# Shaping a minibinder against a tail assembly chaperone

Target, a tail assembly chaperone: MVRTITVDGKEVTFRASAAIPRMYRMKFRRDIMQDMREIDQATRGRSIPPRLLEAFENMAFLMAKHADPKGVPDTVEAWLDGFETFSIYEIFPIIAELWAVNMETVADSKKKFAAANGK

Starting binder, 87 residues: GKKKYRVIVNLDKGEVTINSENIDEKLDKLLKIMAIFVALKLKKSGDKKSFKFVVSFSFLGKKFKFLASSEPPEDDDTVIIDFEEEN

Backbone model:
Amino acid sequence: MVRTITVDGKEVTFRASAAIPRMYRMKFRRDIMQDMREIDQATRGRSIPPRLLEAFENMAFLMAKHADPKGVPDTVEAWLDGFETFSIYEIFPIIAELWAVNMETVADSKKKFAAANGK
Amino acid sequence: GKKKYRVIVNLDKGEVTINSENIDEKLDKLLKIMAIFVALKLKKSGDKKSFKFVVSFSFLGKKFKFLASSEPPEDDDTVIIDFEEEN
């Protein structure tokens, strides 16, 4: 799944695939599914841990790096330095869309598998 | 008519609320997530200026375009973000 957006007068491309969870664990030594669940819980919970911004930025970076391995810098910090402070907010909805589509596909596969096994 | 959504994020209490009872559940969550990240970014940067930006996305087969804006927060832990829908 690929999306391209223009930010600060330049095109930025994001790619989500089944490779993202492994890339996330290998680079950040965290479980992306758990981090995304904590973001979801923050919309309903009593806590908004500050690290959630980092988690989202890390996921966005990986999707950008996955789409353009040679053009995106090697670190999250170097990549973020390329944006004006509020320009990065234009990226958040695209990442949320790519994540939502990816989660629907995984959920549908699990439902089909569970039904086939009598669950 | 055009719809306006006001999202209030209180980082100290960890609360986020939106001023609409008849909003689609998935849109409600998306606007809250965006508001949380705006609030966290503003707190991290120490920026207390007002802001405006346009947000466009497709979600669940529907297109959304909002003008997102905030006034400077009186207190570093509370951010109010207005999303005004555009056609």

The site on the target is largely helical. On one side, I39, A42, T43, L52, L53 and F56 join the loop residue I48 in a mostly nonpolar patch. On the other, F86, Y89, F92 and P93 lead toward the acidic E97 and E104. The binder meets this surface mainly with its first helix and third strand.

All structures and binding outcomes here are computed, and none has been measured. Each round mutates the parent, the best design so far, and is judged against it. Below, residues belong to the binder unless marked as the target's.

## Round 1

The complex bearing E15→R and L40→Y is predicted to be far looser than the parent's. Helix residue L40 rests against target I48 and L53. Tyrosine keeps both and adds a hydrogen bond to the backbone of target P49, but F37 loses target I39 and F51 loses target F86. Position 15, on the second strand, only grazes the target, so the bulky ring may be unsettling the fit.

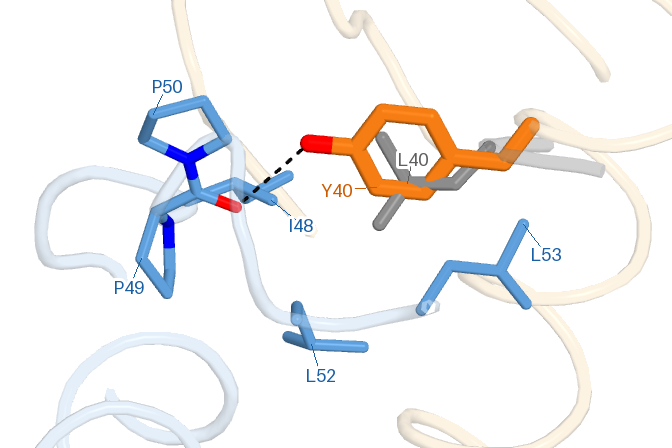
L40→Y beside target I48, P49 and L53, with the old side chain gray, the new one orange and target residues blue. Each close-up shows one of several predicted models, with close polar atoms joined by dashes; the text goes by what most predictions agree on, which may be fewer bonds.

## Round 2

For predicted binding, K13→S and S58→F are inconsequential. Loop position 13 skims target R46 in either form, while the new ring on the third strand only brushes target P93 and E97. Both positions seem peripheral, and the parent stands.

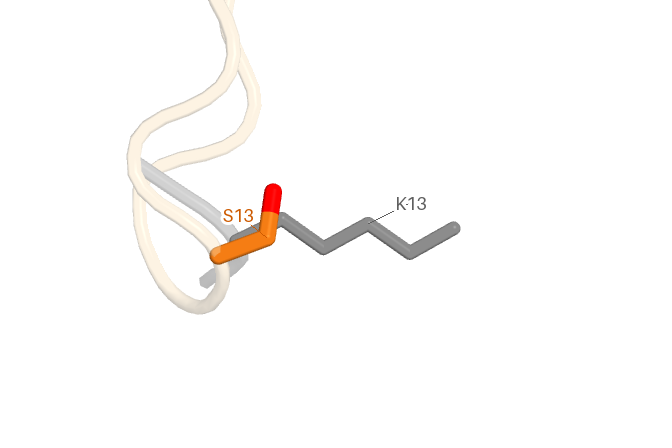
K13→S, with no target residue near enough to be drawn.

## Round 3

With L40→H and F57→S, the binder is expected to bind far less tightly. In the parent, L40 covers target I48 and L53, and F57 on the third strand lies against target P93. The mutant yields no reliable pose. Making two nonpolar contacts polar is a plausible cause, though their shares cannot be separated.

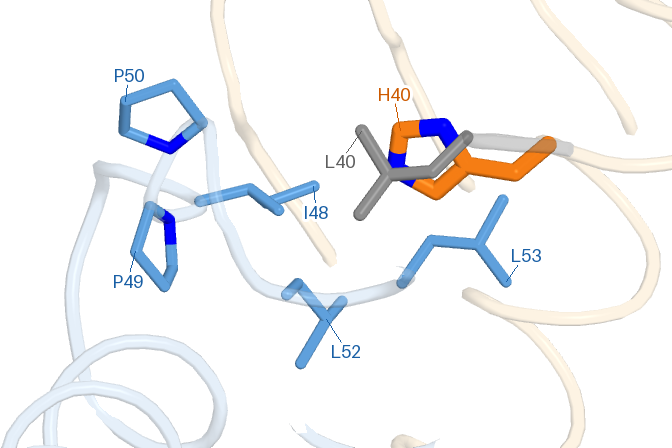
L40→H with target I48, L52 and L53.

## Round 4

The computed verdict on K29→M and L40→H is greatly reduced binding. Methionine cannot form the salt bridge from helix residue K29 to target D40, and histidine keeps target L53 but releases I48. The binder shifts, and L11 also leaves target I48. Histidine has now accompanied two large losses, suggesting that its polar ring suits this patch poorly.

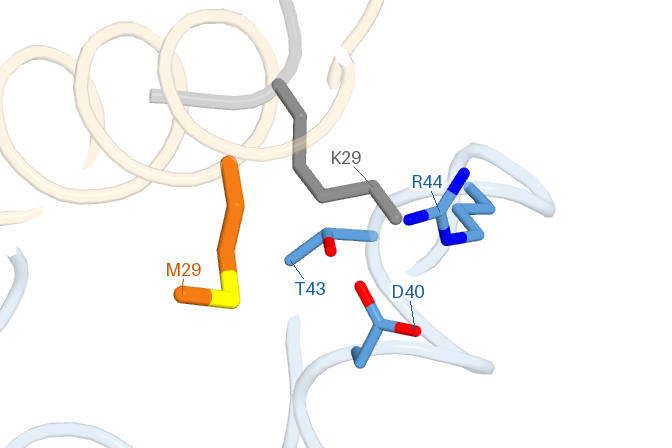
K29→M with target D40, T43 and R44.

## Round 5

With L40→F and K44→R, the modelled binder appears to bind far less tightly. Phenylalanine retains leucine's partners and adds target P50, while helix position 44 stays at the fringe. However, I36 loses target T43 and F37 loses target I39. Even a wholly nonpolar ring may gain its contact at its neighbours' expense.

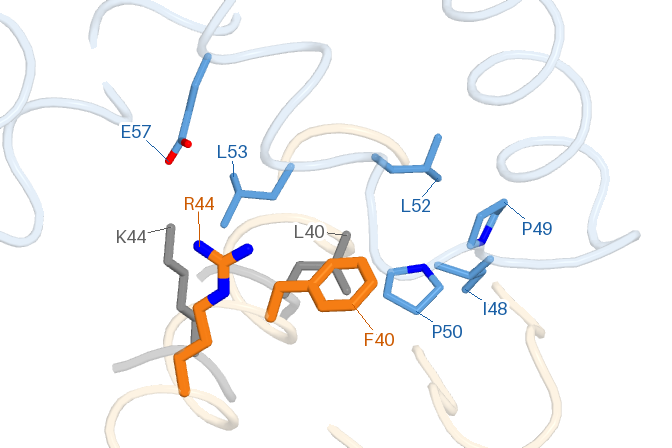
L40→F and K44→R with target I48, P50, L53 and E57.

## Round 6

E15→W and L40→F give a complex predicted to be looser than the parent's. Tryptophan hardly reaches target G45 and I48. F40 again adds target P50, and I36 and F37 lose the same partners as before. New backbone hydrogen bonds, from K32 to target T43 and from L60 to target E97, may soften the loss.

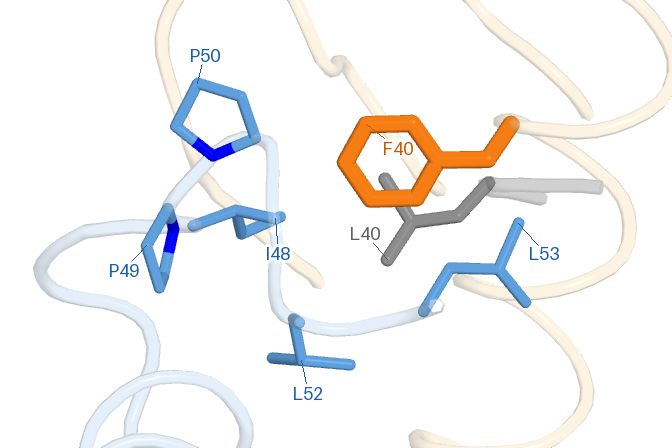
L40→F with target I48, P50 and L53.

## Round 7

I33→V and F59→Y make little difference to predicted binding. The shorter valine in the helix keeps target I39 and trades target T43 for F92, apparently an even exchange. Position 59, on the third strand, has no lasting contact in either form. Neither mutation is kept.

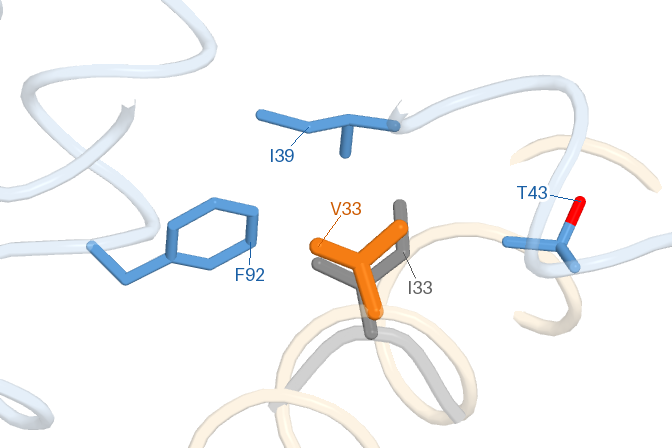
I33→V with target I39, T43 and F92.

## Round 8

With L30→W and K41→I, both in the helix, the binder is expected to bind less tightly. Tryptophan spreads over target A96 and A100, where leucine scarcely reached. Isoleucine keeps target L53 and Y89 but drops T85. Elsewhere, K26 loses its salt bridge to target E104 and F51 leaves target F86. Either mutation could be responsible.

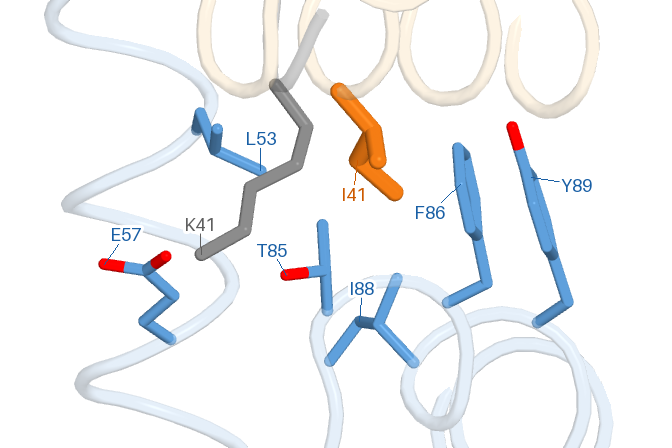
K41→I with target L53, T85 and Y89.

## Round 9

The predicted verdict on E15→L and L40→T is reduced binding. Position 15 remains marginal. Threonine, shorter and more polar than leucine, reaches target L53 but not I48, and I36 and F37 again lose target T43 and I39. Since a small residue shares these losses with the rings, leucine's particular shape probably matters more than size alone.

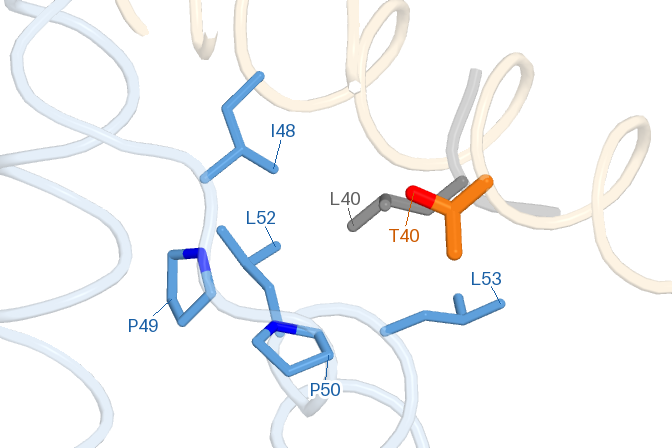
L40→T with target I48, L52 and L53.

## Round 10

With L40→F and K44→W, the binder appears in the prediction to hold far less tightly. This time F40 keeps only target I48, and W44 finds no stable partner. I36 and F37 repeat their losses, and F51 leaves target F86. The added aromatic surface seems unable to replace the original fit.

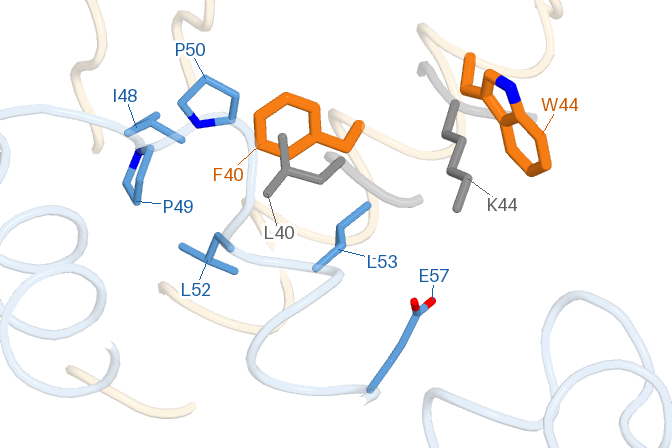
L40→F and K44→W with target I48, L53 and E57.

## Round 11

The complex bearing K13→R and M34→I is predicted to be about as tight as the parent's. Arginine preserves the charge at the edge of the site, and isoleucine takes over methionine's nonpolar contact between the helix and target P93. F57 moves from target P93 to E97 without evident benefit, and the parent stays.

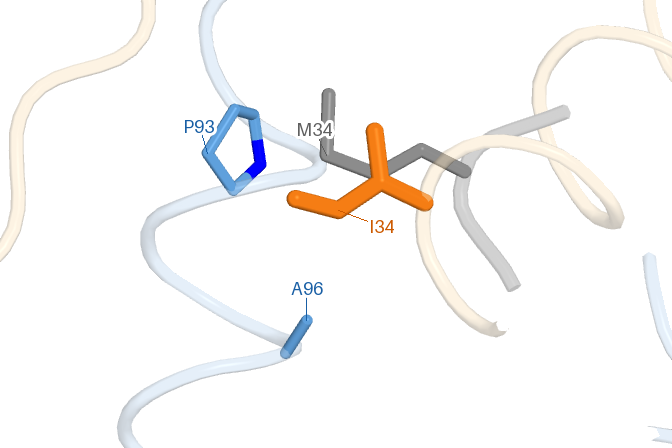
M34→I with target P93 and A96.

## Round 12

For predicted binding, V16→H and I36→Q are very harmful. In the parent, V16 on the second strand meets target T43, and helix residue I36 nestles among target A42, T43 and I48. No dependable pose emerges for the mutant. Burying polar groups here would plausibly strip them of water without supplying enough hydrogen bonds in return.

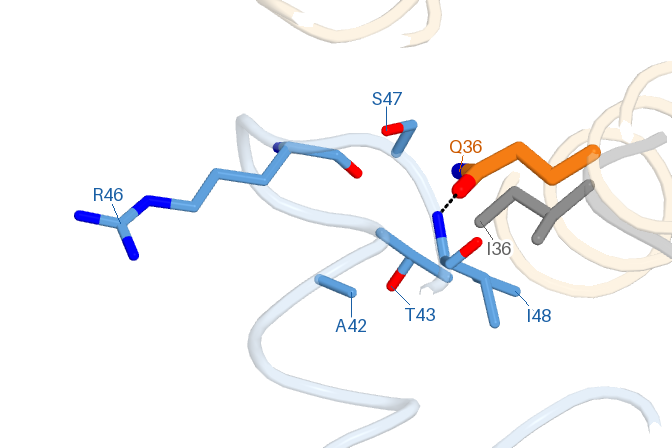
I36→Q with target A42, T43 and I48.

## Round 13

With K41→E and S58→T, the binder is expected to bind about as tightly as the parent. Glutamate keeps target T85 but gives up L53 and Y89, while position 58 stays peripheral. New contacts from L40 to target P50 and from F53 to target F86 may compensate. Position 41 seems not to need a positive charge, but neither mutation is kept.

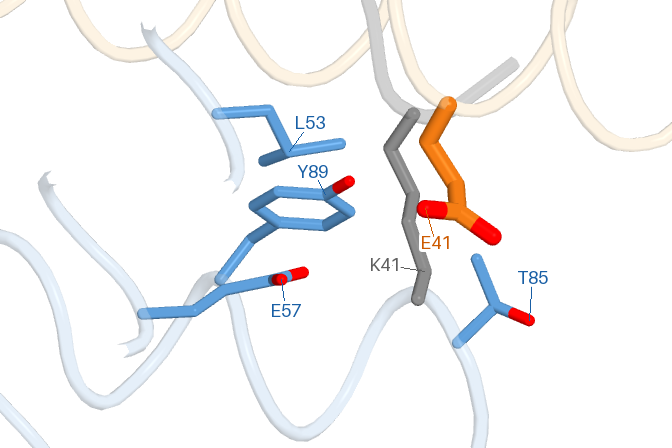
K41→E with target L53, T85 and Y89.

## Round 14

The computed verdict on I33→L and L60→F is improved binding. Leucine, branching farther from the backbone, keeps target T43 and exchanges target I39 for F56. Loop position 60, previously unengaged, now lies against target E97 and forms a backbone hydrogen bond with it. M34 and V38 engage target Y89 as K41 withdraws from it. Either mutation may drive the gain, and both pass into the new parent.

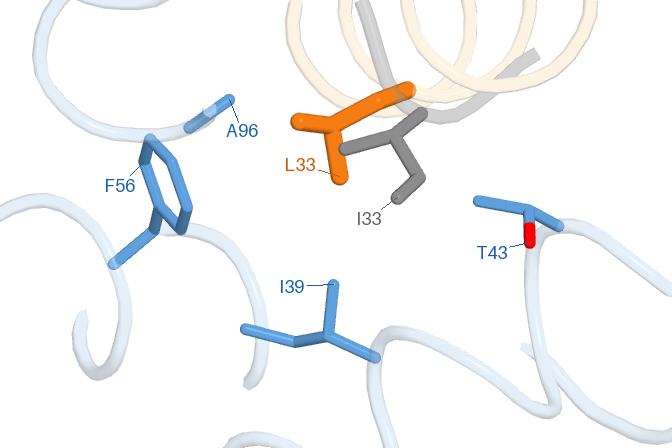
I33→L with target I39, T43 and F56.

## Round 15

With T17→E and K41→D, the modelled binder appears to bind more tightly. In this parent K41 only skirts the target, whereas aspartate sits against target L53 and hydrogen-bonds to target Y89. Its short side chain may place the carboxylate well for the tyrosine hydroxyl. Position 17, on the second strand, makes no lasting contact, although its new charge could contribute. Both mutations are carried forward.

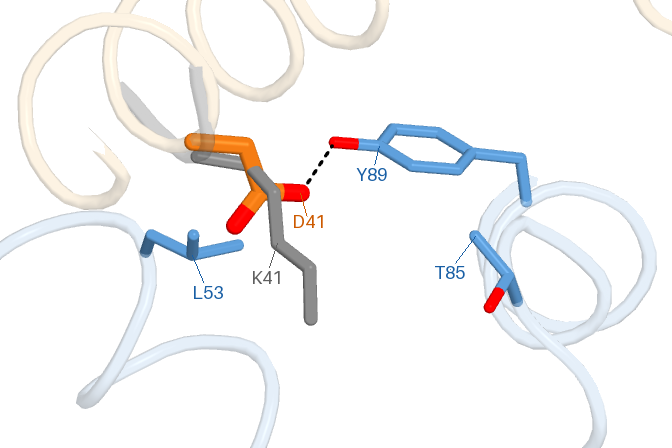
K41→D with target L53, T85 and Y89.

## Round 16

K29→R and I36→Q give a complex predicted to be far looser than the parent's. Arginine maintains the salt bridge to target D40. Glutamine abandons target A42 and T43 for L52, and L11, V16 and F37 each lose a partner. This second large loss with Q36 suggests that the position needs a nonpolar side chain.

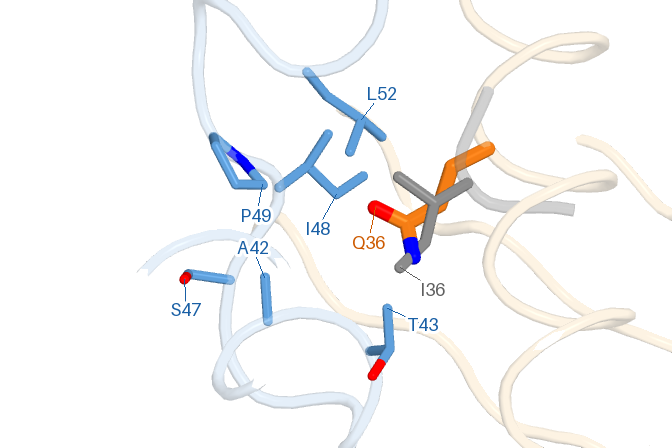
I36→Q with target A42, T43, I48 and L52.

## Round 17

For predicted binding, K29→R and F60→L are harmful. Here arginine loses the salt bridge to target D40 and lies against the like-charged target R44. Leucine preserves the contacts with target E97, but V38 loses its backbone hydrogen bond to target Y89. Charge repulsion and removal of the ring are both possible causes.

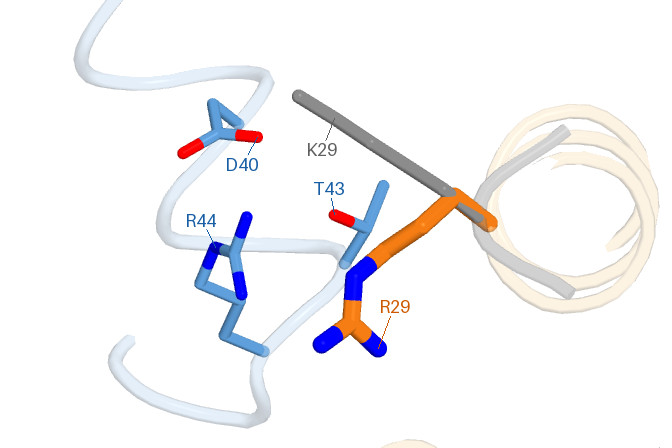
K29→R with target D40, T43 and R44.

## Round 18

With K4→I and K29→R, the binder is expected to bind about as tightly as the parent, which is retained. Position 4, on the first strand, has no steady partner. Arginine again leaves target D40 and approaches target R44, so the salt bridge seems dispensable. This points to F60→L as the likelier cause of the previous loss, although the contacts at position 60 do not explain why.

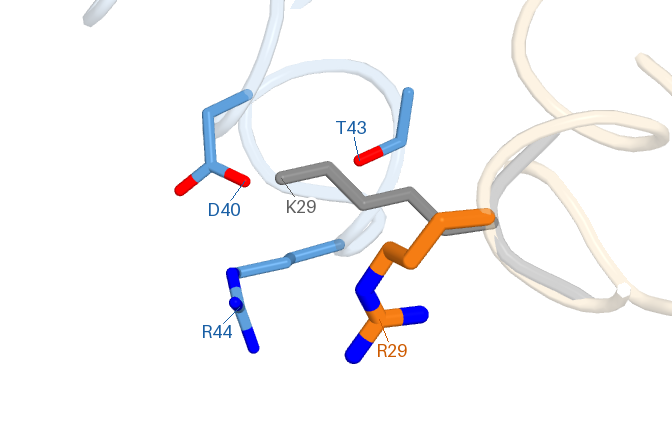
K29→R beside target D40, T43 and R44.

## Round 19

The predicted verdict on G14→L and F53→V is greatly reduced binding. Leucine on the second strand gains target I48, but valine on the third cannot reach target F86 and Y89 as phenylalanine did. L40 and D41 also lose target L53. The broken aromatic cluster is a plausible cause, as is crowding where glycine left room.

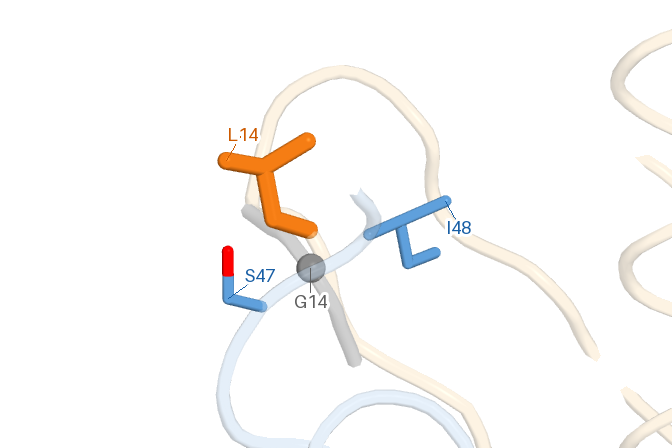
G14→L with target S47 and I48.

## The resulting design

The best design comes from round 15 and carries T17→E, I33→L, K41→D and L60→F. It is predicted to bind far better than the starting binder, with a confidently modelled interface.

Final sequence: GKKKYRVIVNLDKGEVEINSENIDEKLDKLLKLMAIFVALDLKKSGDKKSFKFVVSFSFFGKKFKFLASSEPPEDDDTVIIDFEEEN

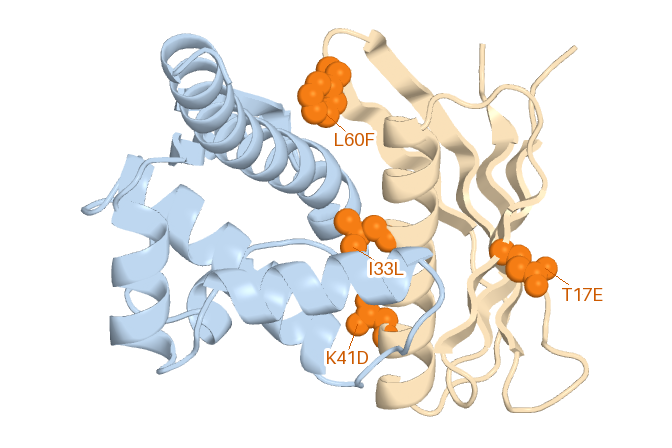
The final complex, with the target pale blue, the binder pale orange and the side chains changed from the start as orange spheres.

## What this target wants

The predictions favor a closely fitted nonpolar helix face: I36 against target A42, T43 and I48, F37 among the target's leucines and aromatic rings, and L40 across target I48, P50 and L53. Alongside it, they favor keeping aromatic F53 against target F86 and Y89, and F57 against target P93.

The predicted gains come in pairs: leucine at 33, reaching target F56, with phenylalanine at 60 beside target E97; and aspartate at 41, bonding to target Y89, with glutamate at 17. Positions 13 and 58 appear tolerant.

Although every mutation has a companion, the pattern argues against rings or polar residues at 40, polar replacements at 36, and probably small residues at 53 and 57. An extra contact is seldom favored when the neighbouring packing comes undone.